An arginine on one of the target's helices lies at the heart of this binding site, where three side chains of the starting nanobody meet it. The target is an ankyrin repeat protein from Actinomycetes, possibly just one domain of it.

Target sequence: MESPLSPDDLAQLIEQAAETGDLALLRRLADAGSTDALDQLVESATEQENYDELRRLAAAGNQDAADILAELDADT

Starting nanobody (VHH): QVQLQESGGGLVQAGGSLRLSCAASGSNLSNIIMGWYRQAPGKQREFVAISLYGSALLAGSVKGRFTISRDNAKNTVYLQMNSLEPEDTAVYYCNVHHEILDYWGQGTQVTVSA

Predicted structure:
Amino acid sequence: MESPLSPDDLAQLIEQAAETGDLALLRRLADAGSTDALDQLVESATEQENYDELRRLAAAGNQDAADILAELDADT
Amino acid sequence: QVQLQESGGGLVQAGGSLRLSCAASGSNLSNIIMGWYRQAPGKQREFVAISLYGSALLAGSVKGRFTISRDNAKNTVYLQMNSLEPEDTAVYYCNVHHEILDYWGQGTQVTVSA
């Protein structure tokens, strides 16, 4: 039986995933309910120009991802 | 590459229990993160539980009823499902994260009858 993940350990995992560009880990943590991981996923997907991830997030209702996609279209 | 073998699903009456297993095989499997998602008919796949470095996160809907555990020597994760409800009926998928990549099992059906 495993212990619950501490908030400090969760924050460290998010920071590590951001540093390595690990979108899949960020997605798992966001799915588990971490709004911090969700925010980081949007930011990291933007940095990587991963438009498929941003579209998926926007389709799931994430307004930040939708706003980023709309801004990119206006700049073309 | 990582290969996954899932087992343990089936039909059970409400209030019953099941234990799912997922064994990961491949080379260099240190520091893998393992977990479970599920997908009920007509719904999107949803998070159930994840095992992280000896710690766990569980979805709120299954806390107190489900537990996740793992045997690191076998690279195997288990989902113990107690007090099952008809709403738990779904295909359950094992997820493994290894080096920035996700791997998914083929899914195992769990059906909980009233």

Numbering runs sequentially along each chain, which makes that arginine the target's Arg28. The nanobody's framework and CDR3 loop face the surface around it, while its CDR2 loop follows the target's N-terminal stretch. All structures and binding effects described here are predicted by computation, and none has been measured.

## Trial 1: Position 56

The binder's Ala56 makes backbone hydrogen bonds with the target's Ser3 and Leu5, so what does Ala56→Thr do? Predicted affinity is essentially unchanged, and the starting sequence remains the working design. Threonine keeps both bonds and adds a contact with target Glu2, apparently worth little by itself.

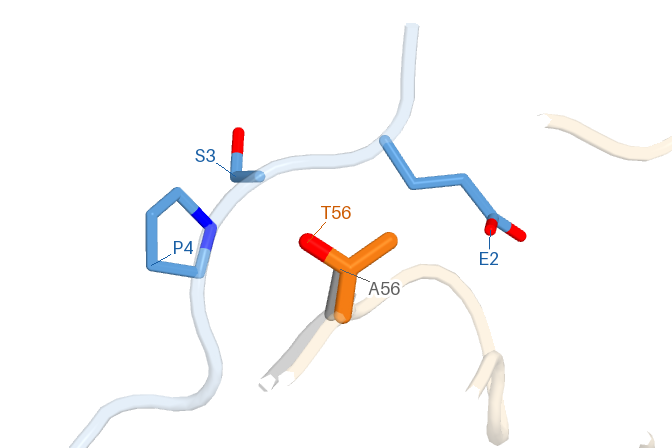
Ala56→Thr beside target Glu2, Ser3 and Pro4, with the old side chain gray, the new one orange and target residues blue. Here and below, any dashes link polar atoms that lie close in one sampled model; the text counts only contacts that most of the models share.

## Trial 2: Positions 51 and 102

Binder Ser51 hydrogen-bonds to target Glu2, and binder Asp102 forms salt bridges with target Arg27 and Arg28. How does Ser51→Arg/Asp102→Asn fare? It is a far poorer predicted binder and is discarded. Neither new residue can be placed reliably. Losing the charge opposite two arginines could hurt, as could the added bulk at 51.

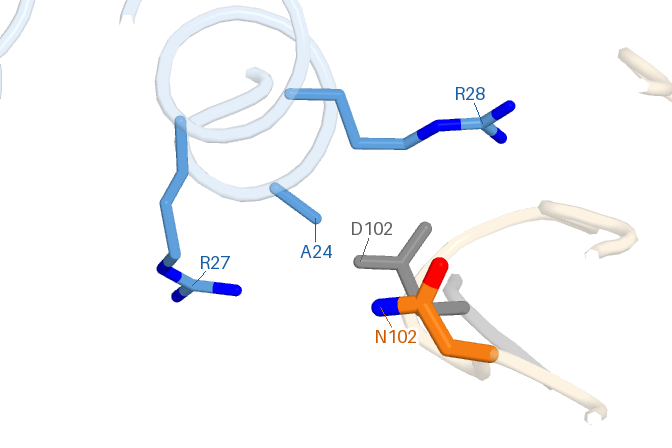
Asp102→Asn with target Ala24, Arg27 and Arg28.

## Trial 3: Position 100

In CDR3, Ile100 rests against the target's Asp22. What follows from Ile100→Lys? Predicted affinity is higher, and lysine enters the working design. It still touches Asp22 but also reaches target Thr20, hydrogen-bonding to its backbone. A long, positive side chain probably suits this polar, acidic loop better than a hydrocarbon does.

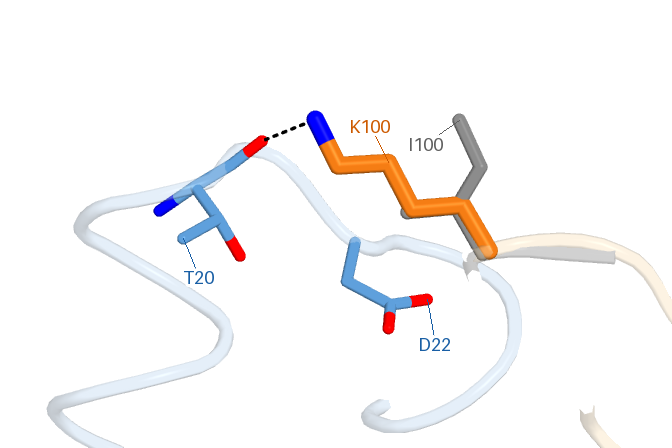
Ile100→Lys with target Thr20 and Asp22.

## Trial 4: Positions 56 and 102

With binder Ala56 paired to the target's backbone and binder Asp102 bridging its two arginines, what comes of Ala56→Thr/Asp102→Glu? The calculation favors the pair, and both are carried forward.

Thr56 again touches target Glu2, while Glu102 meets target Ala24 and bridges to Arg27. Nearby, binder Asn95 gains a hydrogen bond to target Arg28. Since threonine alone made little difference earlier, glutamate is the likelier contributor, though it is never tested alone.

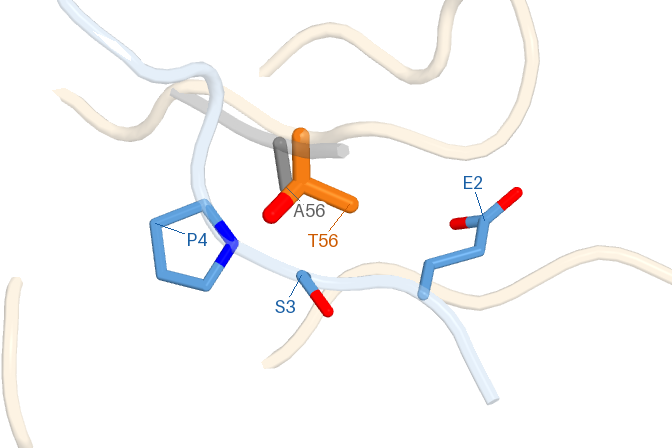
Ala56→Thr with target Glu2, Ser3 and Pro4.

## Trial 5: Position 54

The binder's Gly54 shares a backbone hydrogen bond with target Ser3. How does Gly54→Glu compare? Predicted affinity is lower, so glycine stays. The backbone bond survives, but neighboring Tyr53 loses its contact with target Leu13. Glycine allows backbone shapes that other residues resist, and CDR2 may depend on one here.

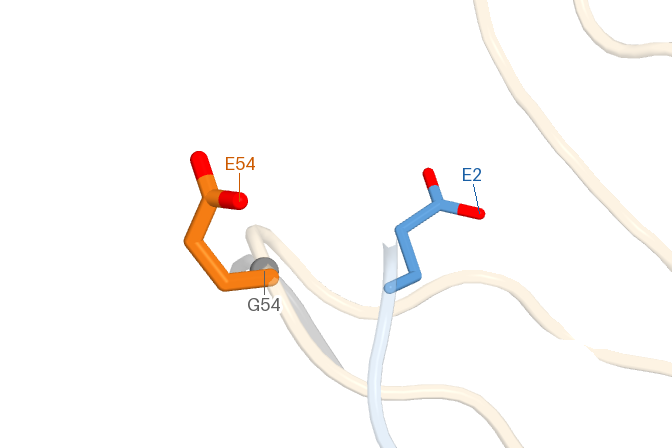
Gly54→Glu near target Glu2.

## Trial 6: Positions 53, 55, 56 and 100

Binder Tyr53, Ser55 and Thr56 touch target Leu13, Leu5 and Glu2 respectively, while binder Lys100 bonds to target Thr20. What is the effect of Tyr53→Glu/Ser55→Gln/Thr56→Ser/Lys100→Ser? The combination is disfavored by the calculation and dropped.

Gln55 hydrogen-bonds to the target's Asp9 and Ser6 backbone, and Ser100 to its Asp22. However, Glu53 finds no lasting partner, Ser56 leaves Glu2, and the Thr20 bond disappears. The new polar contacts seem not to repay these losses.

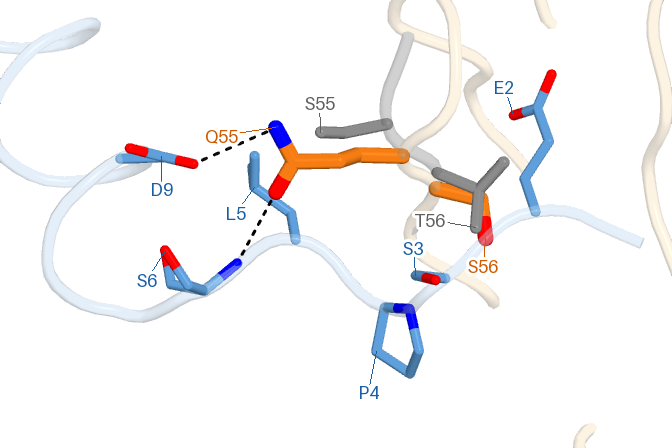
Ser55→Gln/Thr56→Ser with target Glu2, Ser3, Leu5, Ser6 and Asp9.

## Trial 7: Position 54 again

What if binder Gly54, backbone-bonded to target Ser3, takes a positive charge through Gly54→Lys? This is a poorer predicted binder, and the working design stands. As with glutamate, the bond persists while binder Tyr53 comes away from target Leu13. When opposite charges do the same thing, loop shape or crowding is a likelier cause than electrostatics.

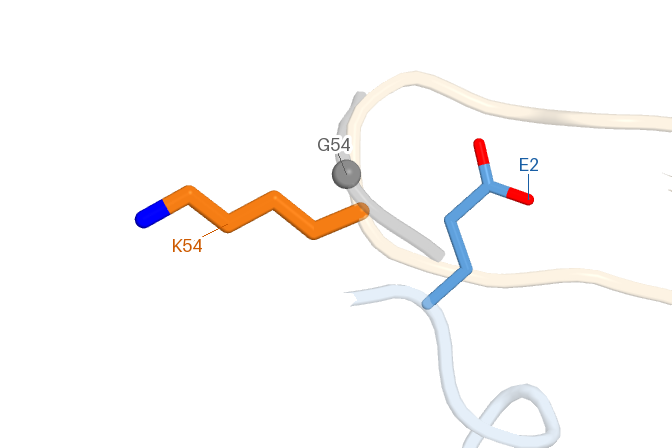
Gly54→Lys near target Glu2.

## Trial 8: Proline at 56

Binder Thr56 touches the target's Glu2 and pairs with its backbone at Ser3 and Leu5. What happens with Thr56→Pro? Predicted affinity falls, so threonine is retained. Proline still touches Glu2, but both backbone bonds vanish, plausibly because it has no amide hydrogen to donate and constrains the chain. Binder Ser51 and Leu57 also lose their holds on target Glu2 and Leu5.

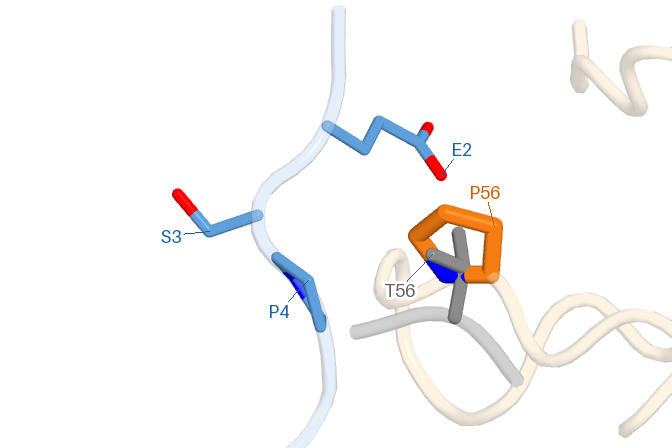
Thr56→Pro with target Glu2, Ser3 and Pro4.

## Trial 9: Position 97

The binder's His97 hydrogen-bonds to the target's Asp22 and lies against its Ala24 and Leu25. Where does His97→Thr lead? It gives a better predicted binder, which becomes the working design. Threonine retains only the Ala24 contact, so the contacts do not explain the gain. Perhaps a smaller residue fits more easily against the helix.

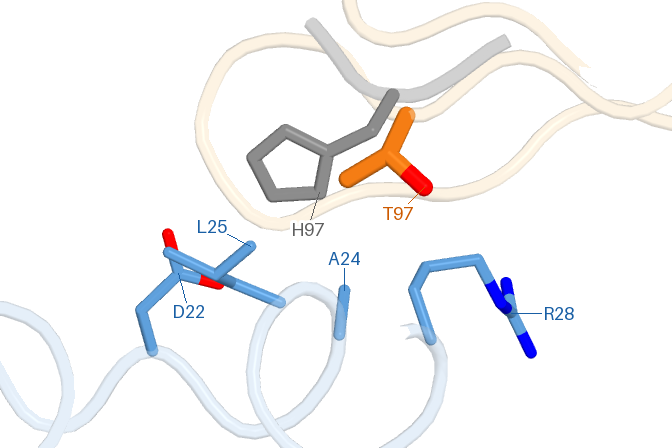
His97→Thr with target Asp22, Ala24, Leu25 and Arg28.

## Trial 10: Positions 51, 53, 56 and 95

Binder Ser51 and Thr56 meet target Glu2, Tyr53 meets target Leu13, and Asn95 bonds to target Arg28. How is Ser51→Arg/Tyr53→Phe/Thr56→Val/Asn95→Asp received? The calculation strongly disfavors it, and nothing is kept.

Arg51 and Asp95 form salt bridges with Glu2 and Arg28 respectively, and the other two substitutions preserve their contacts. Elsewhere, binder Tyr37 loses a hydrogen bond to Arg28 and binder Arg70 leaves Glu2. The new charges may displace existing partners, although no single substitution can be blamed.

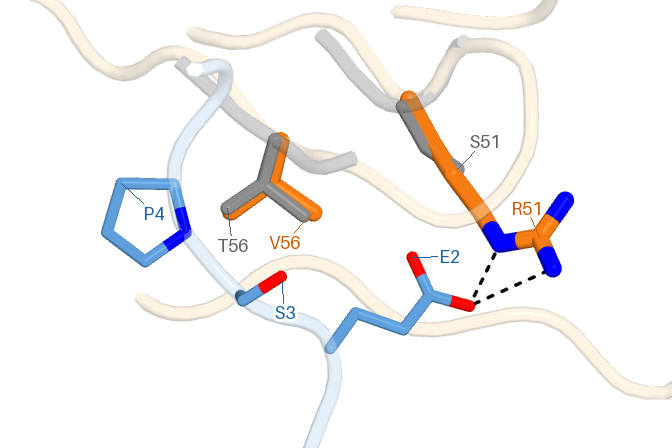
Ser51→Arg/Thr56→Val with target Glu2, Ser3 and Pro4.

## Trial 11: Positions 55 and 56

In CDR2, Ser55 sits against target Leu5 and Thr56 against target Glu2. What does Ser55→Leu/Thr56→Ala bring? Predicted affinity is lower, and the pair is set aside. Leu55 spreads across target Ser3, Leu5 and Asp9, and Ala56 keeps the backbone pairing, but binder Leu57, Arg70 and Thr97 each lose a contact. Because alanine and threonine were comparable earlier, suspicion falls on leucine's bulk.

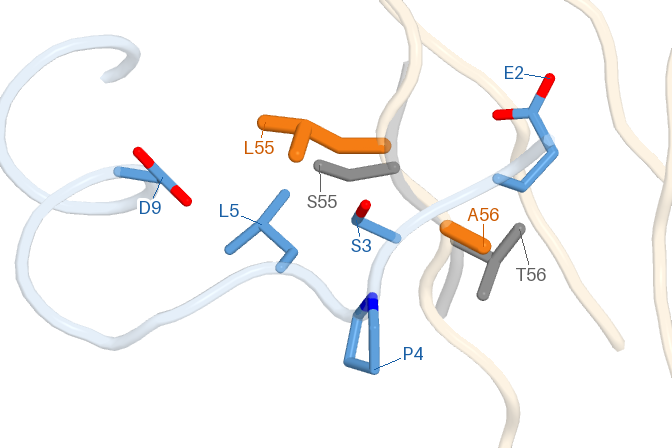
Ser55→Leu/Thr56→Ala with target Glu2, Ser3, Leu5 and Asp9.

## Trial 12: Positions 32, 98, 100 and 102

Binder Ile32 and His98 have no consistent target partners. Lys100 meets target Thr20 and Asp22, and Glu102 now bridges both target Arg27 and Arg28. What results from Ile32→Pro/His98→Phe/Lys100→Arg/Glu102→Asp? Predicted affinity is higher, and all four join the working design.

Arg100 and Asp102 reproduce their predecessors' contacts, while Pro32 and Phe98 still lack steady partners. Binder Thr97 trades its contact with target Ala24 for a hydrogen bond to Arg28. The loops may be better positioned, but the source of the gain is unresolved.

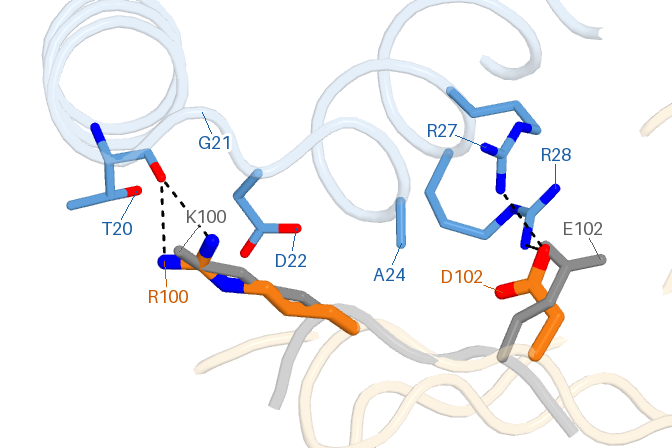
Lys100→Arg/Glu102→Asp with target Thr20, Asp22, Arg27 and Arg28.

## Trial 13: Positions 33, 52, 97 and 100

Binder Ile33 grazes target Leu25, Leu52 touches target Leu13, and Thr97 and Arg100 hydrogen-bond to target Arg28 and Thr20 respectively. How does Ile33→Phe/Leu52→His/Thr97→Ile/Arg100→Leu perform? It is a much poorer predicted binder and is not adopted.

Phe33 and Ile97 add nonpolar contacts, but binder positions 95, 97 and 100 all lose their hydrogen bonds. His52 only brushes Leu13, and binder Tyr53 leaves it. The extra hydrophobic surface apparently cannot replace those interactions.

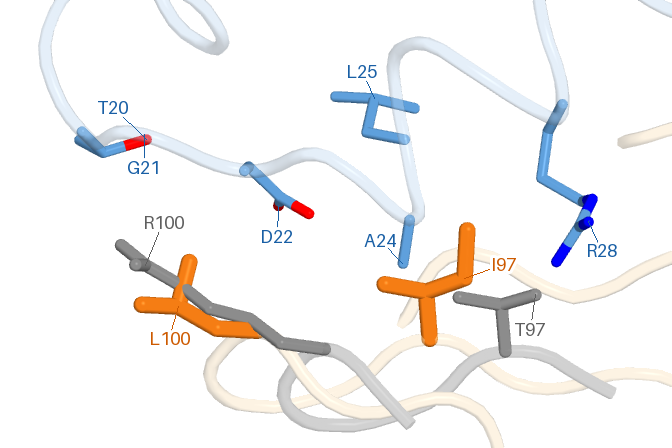
Thr97→Ile/Arg100→Leu with target Thr20, Asp22, Ala24, Leu25 and Arg28.

## Trial 14: Positions 28, 55, 97 and 100

The binder's own Asn28 has no stable target contact, while its Ser55, Thr97 and Arg100 engage target Leu5, Arg28 and Thr20 respectively. What about Asn28→Gly/Ser55→Lys/Thr97→Ile/Arg100→Lys? The set is disfavored by the calculation, leaving the working design unchanged.

Lys55 adds a salt bridge to target Asp9, Lys100 keeps the Thr20 bond, and Gly28 remains unengaged. Ile97 touches Arg28 but no longer hydrogen-bonds to it, which is one possible cost among four simultaneous changes.

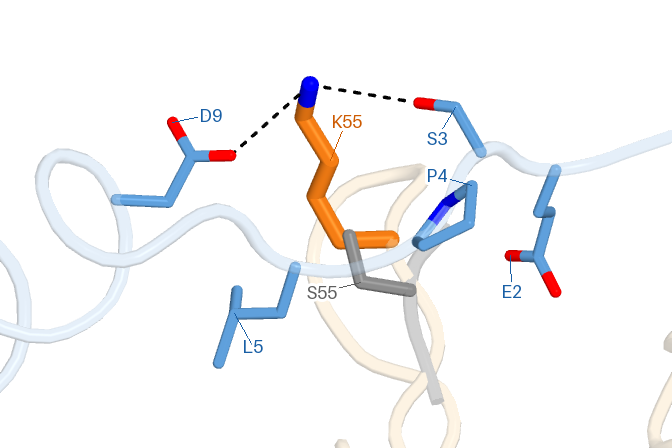
Ser55→Lys with target Ser3, Leu5 and Asp9.

## Trial 15: Histidine at 100

Binder Arg100 lies along the target's Asp22 and bonds to its Thr20 backbone. What changes with Arg100→His? Predicted affinity is lower, so arginine stays. Histidine hydrogen-bonds to Asp22 but loses Thr20. Shorter and mostly uncharged, it probably lacks the reach and attraction that lysine and arginine offer.

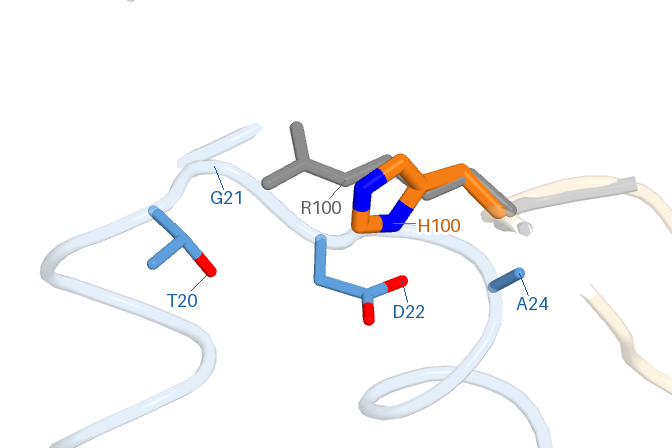
Arg100→His with target Thr20, Gly21, Asp22 and Ala24.

## Trial 16: Positions 54 and 95

Binder Gly54 now only skims target Glu2 and Ser3, while binder Asn95 hydrogen-bonds to target Arg28. What does Gly54→Leu/Asn95→Phe yield? Predicted affinity is far lower, and neither substitution is kept.

Leu54 makes a backbone bond with Ser3, but binder Tyr53 again loses target Leu13. Phe95 lies against Arg28, which loses its hydrogen bonds to binder positions 95 and 97. Disturbing both patches together may account for the size of the drop.

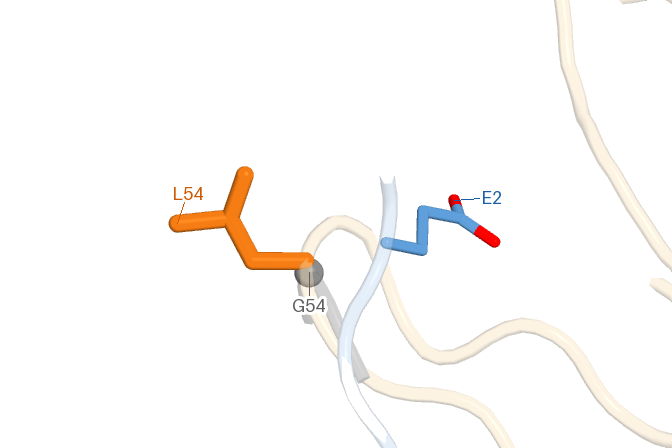
Gly54→Leu near target Glu2.

## What the target wants

The best design is the one from trial 12, a far better predicted binder than the start, with a confidently modelled interface. Its net changes are Ile32→Pro/Ala56→Thr/His97→Thr/His98→Phe/Ile100→Arg.

Final sequence: QVQLQESGGGLVQAGGSLRLSCAASGSNLSNPIMGWYRQAPGKQREFVAISLYGSTLLAGSVKGRFTISRDNAKNTVYLQMNSLEPEDTAVYYCNVTFERLDYWGQGTQVTVSA

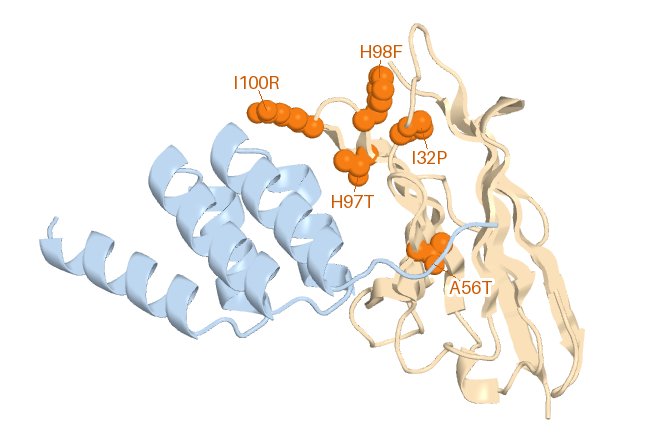
The whole final complex, with the target pale blue, the binder pale orange and side chains that differ from the start as orange spheres.

Around target Arg28, the predictions favor a polar network: hydrogen bonds from binder Tyr37, Asn95 and a compact Thr97, plus an acidic residue at 102 that also engages target Arg27. Binder position 100 does best with a long, positive side chain that reaches the target's Thr20 backbone beside Asp22. In the framework, Tyr37 and Phe47 cover target Asp31 and Ala32, though neither binder residue is varied.

Along the target's N-terminal region, the predictions favor a CDR2 that keeps glycine at 54 and backbone pairing at 56, with Leu52 and Tyr53 against target Leu13 and Leu57 against target Leu5.

They disfavor proline at 56, histidine at 100 and every tested replacement of Gly54. Larger residues at 51 or 55 and hydrophobic ones at 95 or 97 also look unpromising, although that evidence comes only from combined substitutions. An added salt bridge or broader contact deserves caution whenever it costs an existing interaction.